The target was the glycine cleavage system transcriptional repressor from Pseudomonas, possibly a single domain of it. Its binding site comprised an exposed strand edge, an adjacent helix and nearby loops.

Target sequence: MVRSATLESRPEALPYVAYVSSAYRPDIINELCQFFIDHNVELENLICDTYQAPQTGGTMLNATFTVTLPAGTQISWLRDQFLDFADALNLDALIEPWRPQAPM

Starting minibinder, 66 residues: PPPPPPRKTFEIRFPGSQEDILKFLDAIDEALEEAEDAEEVRIEVQIRPEEVDGERILVIVIRIEN

Here is the predicted structure of the unmutated complex.
């Protein structure tokens, strides 16, 4: 483990991306945005896609949040809070830092 | 080629903060529910702070495609 590497001068202001998937219901987007606002996470962009799932016949939601974390945020703690929140709402969710990714 | 039919763009500019975004989220749910017959719906919300004449404002751009 490289503890000192996690102390590298990567700005906490780098964007983070949260991906959420679930069956659509009206309160999900509002509750997700409320979570970020309650944790002083700035919302920069939100993309909500709905589609009709061929196997379930119901409306599905994919939501992508681009956010900026405040300086000093403990990332592992925030991720744990977000995942617990998503689990309580029965959402498939993850949150990760924006990083240059291999083309895919 | 002409763009696909109905795409709507709304721009909201107001003196406010991130917390005020919550006031507009019910409109997203209403739009998704009104489009329940559509096979796919996409709503994009961009949130951008701006400064005009020394005042901070929030610009919210909503794009709806179905």
């Amino acid at each position: 483990m490289v503890r000192s590497a996690t102390l590298e001068s990567r700005p906490e202001a780098l964007p983070y991306v949260a991906y959420v998937s679930s069956a659509y219901r009206p309160d999900i987007i509002n509750e997700l945005c409320q979570f970020f606002i309650d944790h002083n996470v700035e919302l920069e962009n939100l993309i909500c896609d709905t589609y009709q799932a061929p196997q379930t016949g119901g409306t599905m939601l994919n939501a992508t949040f681009t956010v900026t974390l405040p300086a000093g945020t403990q990332i592992s703690w925030l991720r744990d809070q977000f995942l617990d929140f998503a689990d309580a709402l029965n959402l498939d969710a993850l949150i990760e830092p924006w990083r240059p990714q291999a083309p895919m | 080629p002409p763009p696909p039919p109905p795409r709507k763009t709304f721009e909201i500019r107001f003196p406010g903060s991130q917390e005020d975004i919550l006031k507009f989220l019910d409109a997203i749910d209403e739009a998704l529910e009104e489009a329940e017959d559509a096979e796919e719906v996409r709503i994009e919300v961009q949130i951008r702070p701006e400064e005009v004449d020394g005042e901070r404002i929030l610009v919210i751009v909503i794009r709806i495609e179905n």

All structures and binding outcomes here were computed, with none measured experimentally.

In the starting model, the binder's second strand paired through backbone hydrogen bonds with the target strand from E44 to Q52. The binder's first helix lay alongside, against target I29, N30, C33, I37 and L43. Each candidate was made from the working design, the best so far, and compared with it.

## Candidate 1

E19Y+L22Y+L25A altered three helix residues: E19 had touched target I37, L22 target C33, Q34 and I37, and L25 target N30 and C33. Predicted binding was weaker. Binder Y19 kept its contact, but Y22 only grazed target Q34, A25 lost target C33, and binder Q18 disengaged. The leucines probably fitted this surface better.

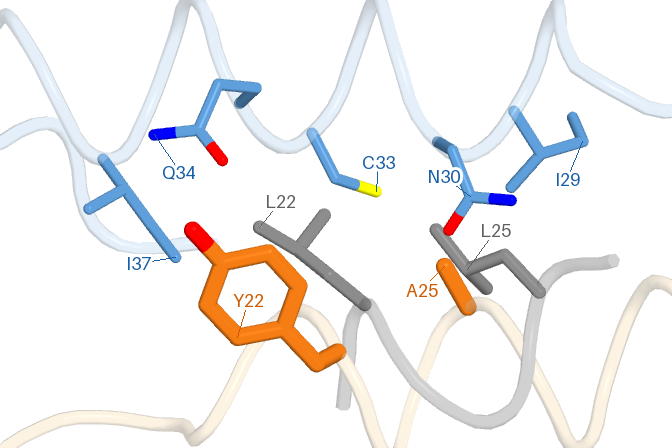
L22Y+L25A near target N30, C33, Q34 and I37, with old side chains gray, new ones orange and target residues blue. Only one of the repeated predictions is pictured each time, with dashes for its possible hydrogen bonds; the text follows the consensus of the predictions, so the two can differ.

## Candidate 2

Q18L+L22E+R42K changed binder L22 again, along with Q18, which had hydrogen-bonded to the backbone of target L43, and R42, which had formed a salt bridge with target D49. The swaps were expected to hurt greatly, and no reliable complex emerged. Losing glutamine's hydrogen bond and placing a charge on a nonpolar patch were both plausible causes.

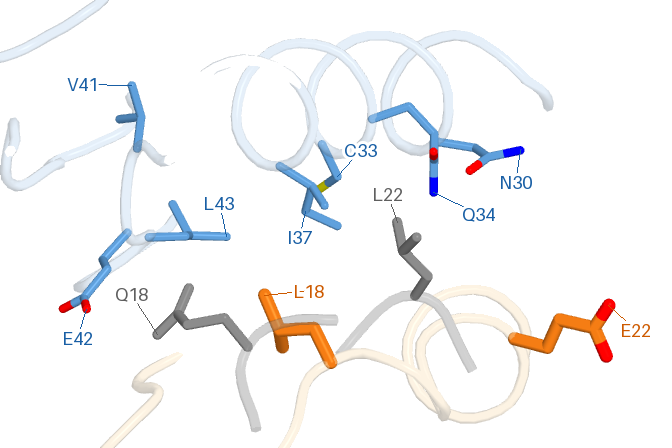
Q18L+L22E near target C33, I37, E42 and L43.

## Candidate 3

I28V+V45A shortened side chains that had rested on target I29 and L46, respectively. The candidate was a poorer predicted binder. Both packing contacts disappeared although A45 kept its backbone bond, suggesting that nonpolar bulk mattered in addition to strand pairing.

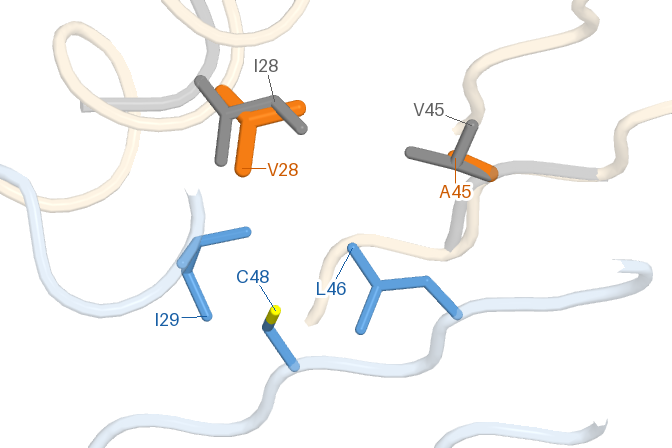
I28V+V45A beside target I29, L46 and C48.

## Candidate 4

E33K+E40I replaced one glutamate that had skimmed target Y24 and P26 and another that had lain against target Y51. The pair was predicted to impair binding. Binder K33 settled against both loop residues, but I40 traded target Y51 for a backbone bond to target T50. The losses may have outweighed the gains.

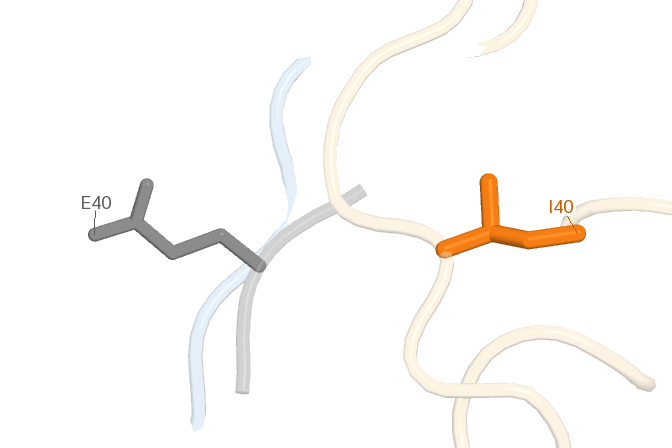
E40I, with the old binder laid onto the new pose and no target residue near enough to draw.

## Candidate 5

In L25V+E44K, the leucine had contacted target N30 and C33, and the glutamate target I47. Predicted binding was much weaker, and the binder could not be placed with confidence. Valine's shorter reach and low helix propensity could have contributed, as could the charge reversal.

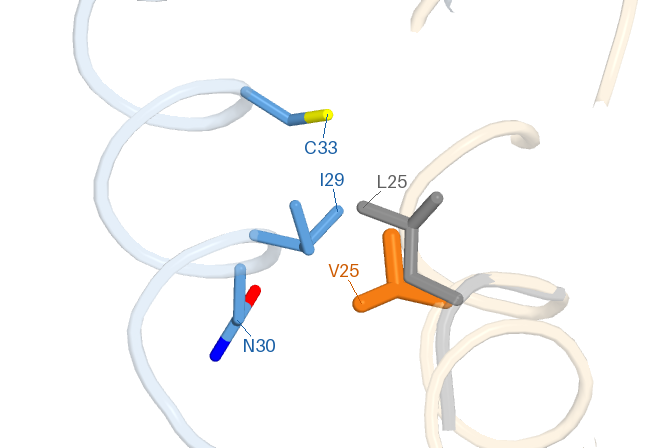
L25V near target I29, N30 and C33.

## Candidate 6

D29I+R42H replaced an aspartate hydrogen-bonded to target Y24 and the arginine paired with target D49. This was a better predicted binder, and it became the working design. Binder I29 reached target C48, H42 hydrogen-bonded to target D49, and binder L22 and L25 now met target L43 and L46. A nonpolar residue at binder position 29 probably helped seat the helix against the target strand, though neither swap was tested alone.

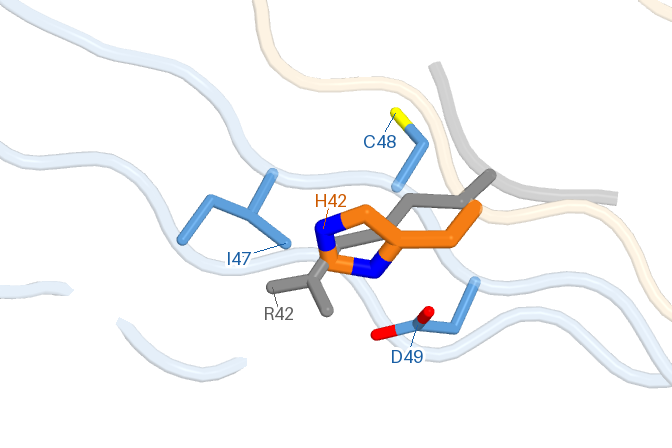
R42H beside target I47, C48 and D49.

## Candidate 7

A31I+E40R+V45A changed an alanine without lasting target contact, the glutamate on target Y51 and the valine paired with target L46. Together they were predicted to impair binding severely. Binder I31 remained uninvolved, R40 scarcely reached target Y51, and A45 kept its backbone bond. Binder Q18 and L22 lost their packing against target L43, hinting at a less well seated helix.

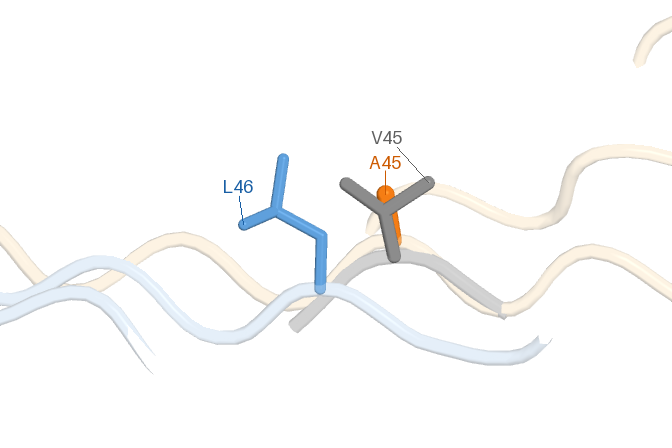
V45A next to target L46.

## Candidate 8

Before E39P+V41L, the loop glutamate had touched target Q52 and the valine had paired with the backbone of target T50. The result was a far poorer predicted binder. Binder L41 stayed paired, but P39 lost target Q52. Proline lacks a backbone NH and leucine favors strands less than valine, so either might have unsettled this end of the strand.

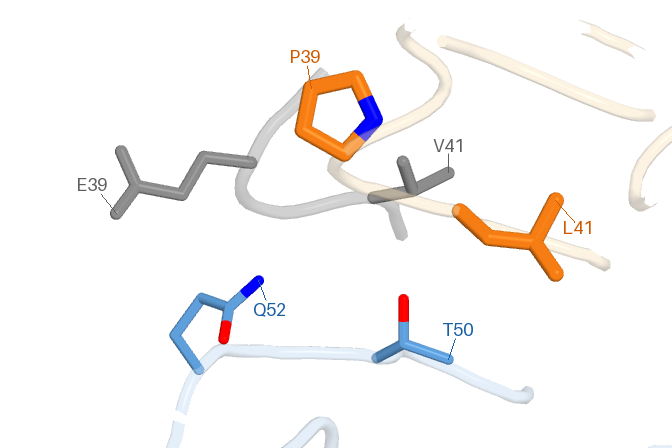
E39P+V41L near target T50 and Q52.

## Candidate 9

Q18R+L25M exchanged the glutamine on target E42 and L43 and the leucine on target L46. Predicted binding weakened sharply. Binder R18 retained only target E42, while M25 turned toward target I29 and C33. Losing the hydrogen bond to target L43 and the packing along that strand was a likely cause.

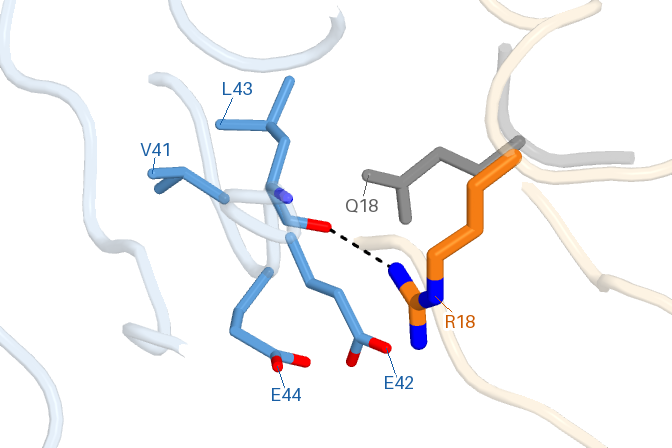
Q18R beside target V41, E42, L43 and E44.

## Candidate 10

E40H+V41L altered the residues that had met target Y51 and T50. It was expected to hurt substantially. Both new residues made backbone bonds to target T50, but the Y51 contact vanished, as did leucine packing on target L43 and L46. Extra hydrogen bonds apparently did not compensate.

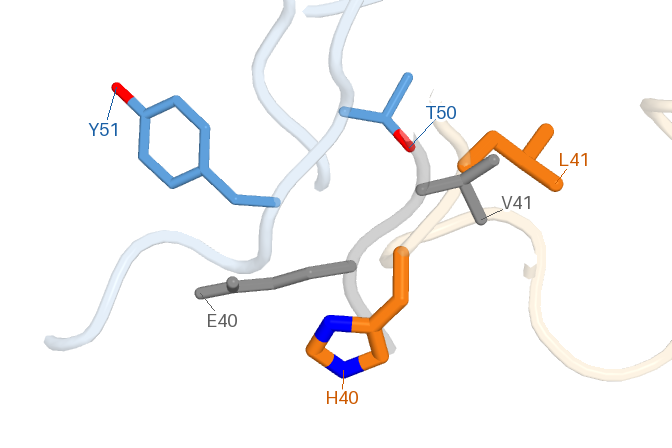
E40H+V41L near target T50 and Y51.

## Candidate 11

In L22I+D26H+E39L, the leucine had touched target C33, I37 and L43, the aspartate target D27, I29 and N30, and the glutamate target Q52. Predicted binding was far weaker. Binder I22 lost target L43, H26 held only target N30, and L39 made a backbone bond to target T50. Removing an acid from beside target D27 seemingly could not offset the reduced helix packing.

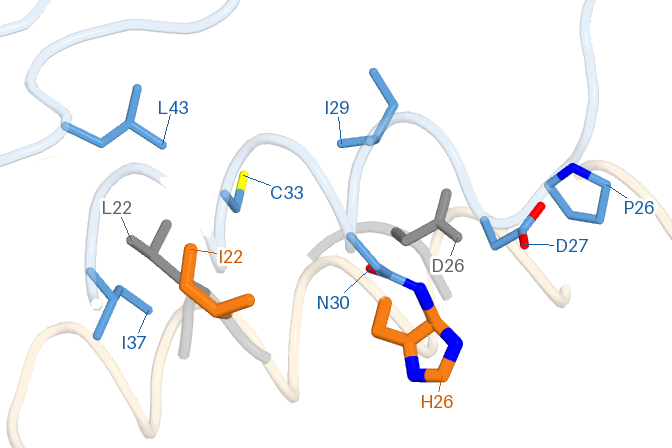
L22I+D26H near target D27, N30, C33, I37 and L43.

## Candidate 12

E39P+H42R replaced the glutamate on target Q52 and the histidine bonded to target D49. The candidate was a much poorer predicted binder. Arginine restored the original salt bridge, but P39 merely brushed the target. Since proline also appeared in candidate 8, it was a reasonable, unproven suspect.

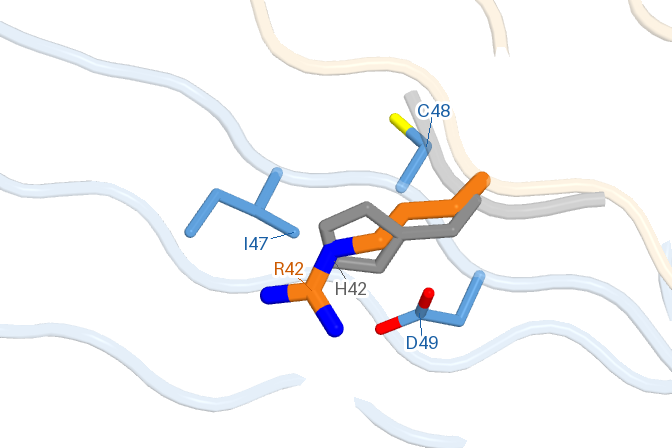
H42R beside target I47, C48 and D49.

## Candidate 13

I43Y+I47Y enlarged two binder strand residues, the first paired with target C48, the second paired with target E44 and resting on target L43. The swaps were predicted to impair binding greatly. No dependable pose was found, perhaps because the rings crowded the space between strand and helix.

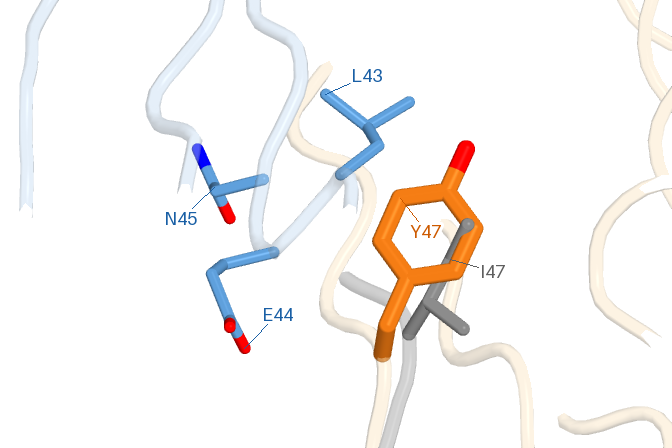
I47Y near target L43, E44 and N45, with the variant laid onto the earlier pose.

## Candidate 14

In E19K+E30R+H42W, binder E19 had touched target I37, E30 had grazed target Y24, and H42 had bonded to target D49. Predicted binding was stronger, and all three swaps entered the working design. Binder K19 kept its contact, R30 stayed peripheral, and W42 covered target I47 and D49. Binder E39 also regained backbone pairing with target Q52. The broad indole ring plausibly helped, although the charge changes could have too.

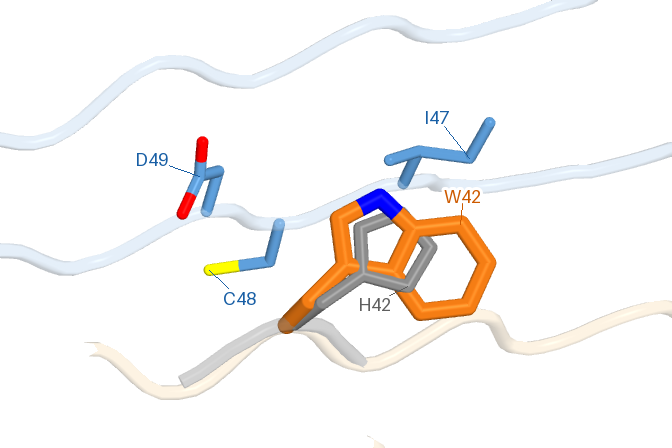
H42W beside target I47, C48 and D49.

## Candidate 15

I21L+I29D+E36K changed binder I29, which had lain on target C48, and two residues without steady contacts. The combination was expected to hurt badly. Binder L21 reached target L43 and K36 target Q52 and T59, while D29 bonded to the backbone of target I29 and N30, close to acidic target D27. Lost nonpolar packing and charge repulsion probably outweighed these additions.

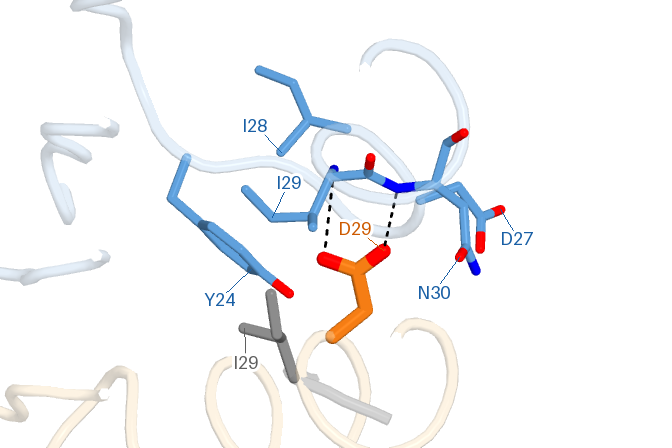
I29D near target Y24, D27, I29 and N30, with the old binder laid onto the new pose.

## Candidate 16

Q18R+L58F replaced the glutamine bonded to target L43 and a third-strand leucine with no stable target contact. Predicted binding was much weaker, and the pose was uncertain. This fitted a need for glutamine, although phenylalanine might have disturbed the binder's own fold.

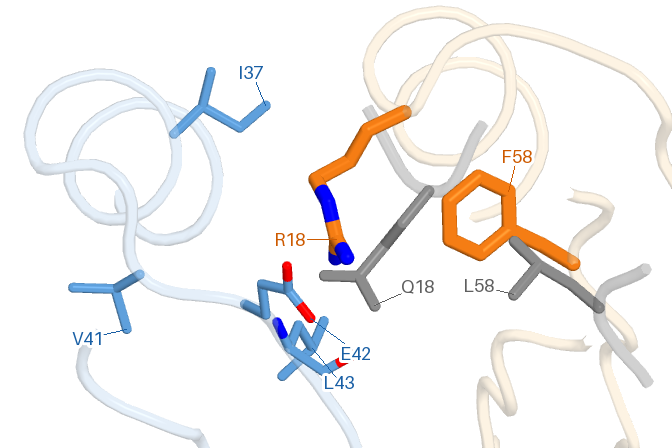
Q18R+L58F with target I37, V41, E42 and L43.

## Candidate 17

I29D+E36K+E40H changed the isoleucine on target C48, the unengaged binder E36, and the glutamate against target D49 and Y51. It gave a far poorer predicted binder. The pose shifted, with binder D29 bonding to target Y24, K36 bonding to target Q52 and H40 touching target D49. Helix contacts with target L43, L46 and C48 were lost, a likely explanation.

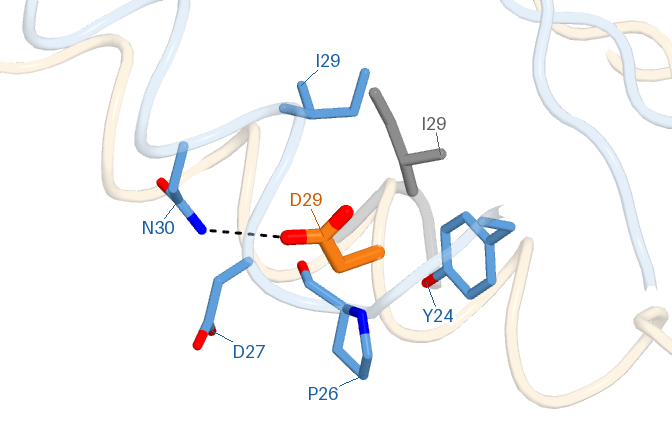
I29D near target Y24, P26 and D27, with the old binder laid onto the new pose.

## Candidate 18

L25M+I29D replaced the side chains resting on target L46 and C48. It was predicted to impair binding, though less severely than the other I29D candidates. Binder M25 moved to target I29 and C33, and D29 bonded to the target helix backbone near D27. Again, new polar contacts seemed a poor exchange for packing on the strand.

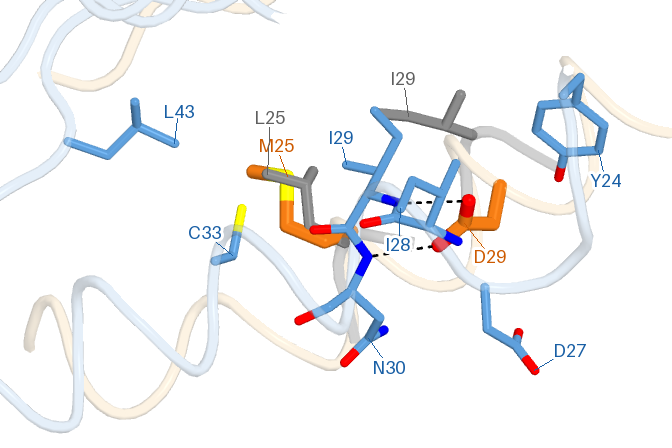
L25M+I29D near target D27, I29, N30 and C33, with the old binder laid onto the new pose.

## Candidate 19

D26Y+I29W replaced the aspartate bonded to the backbone of target I29 and N30, and the isoleucine on target C48. Predicted binding fell steeply. Binder W29 touched target Y24, I29 and C48, but Y26 only leaned on target N30, and binder Q18 and L22 lost packing against target L43. The large rings may have displaced the helix.

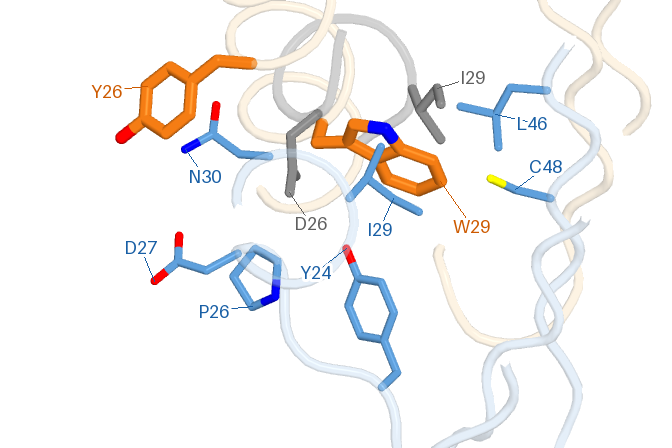
D26Y+I29W near target Y24, I29, N30 and C48.

## The final design

Candidate 14 was the best overall, carrying E19K+D29I+E30R+R42W relative to the start. It was a far better predicted binder than the starting design, with a confidently modelled interface.

Final sequence: PPPPPPRKTFEIRFPGSQKDILKFLDAIIRALEEAEDAEEVWIEVQIRPEEVDGERILVIVIRIEN

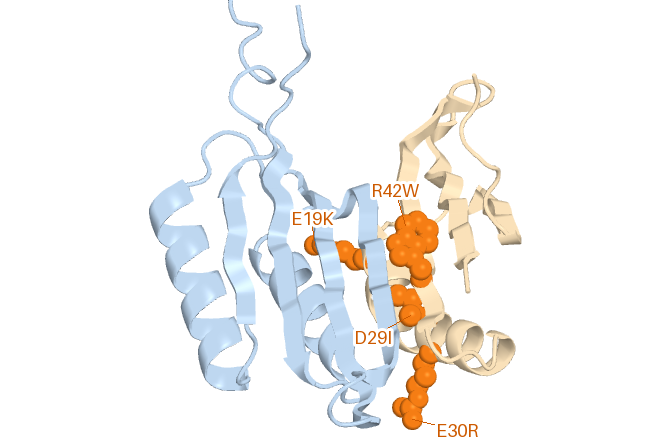
The final complex, with the target pale blue, the binder pale orange and side chains changed from the start as orange spheres.

## What the predictions favored

Because swaps always came in groups, preferences at single positions remained inferences. The predictions favored a binder strand pairing through positions 39, 41, 43, 45 and 47 with target Q52, T50, C48, L46 and E44. Valine or isoleucine suited the last four positions, glutamate suited 39 and 40, and tryptophan at 42 covered target I47 and D49.

On the binder helix, they favored glutamine at 18 to bond with the backbone of target L43, and aspartate at 26 to bond with that of target I29 and N30. Medium-sized aliphatic side chains at 22, 25 and 29 met target L43, L46 and C48.

The changes to avoid, on these predictions, were an acid at binder position 22 or 29, proline at 39, leucine at 41, smaller side chains at 25, 28 or 45, and large rings at 22, 26, 29, 43 or 47. Added contacts elsewhere did not rescue predicted binding when the binder helix lost its packing against the target strand.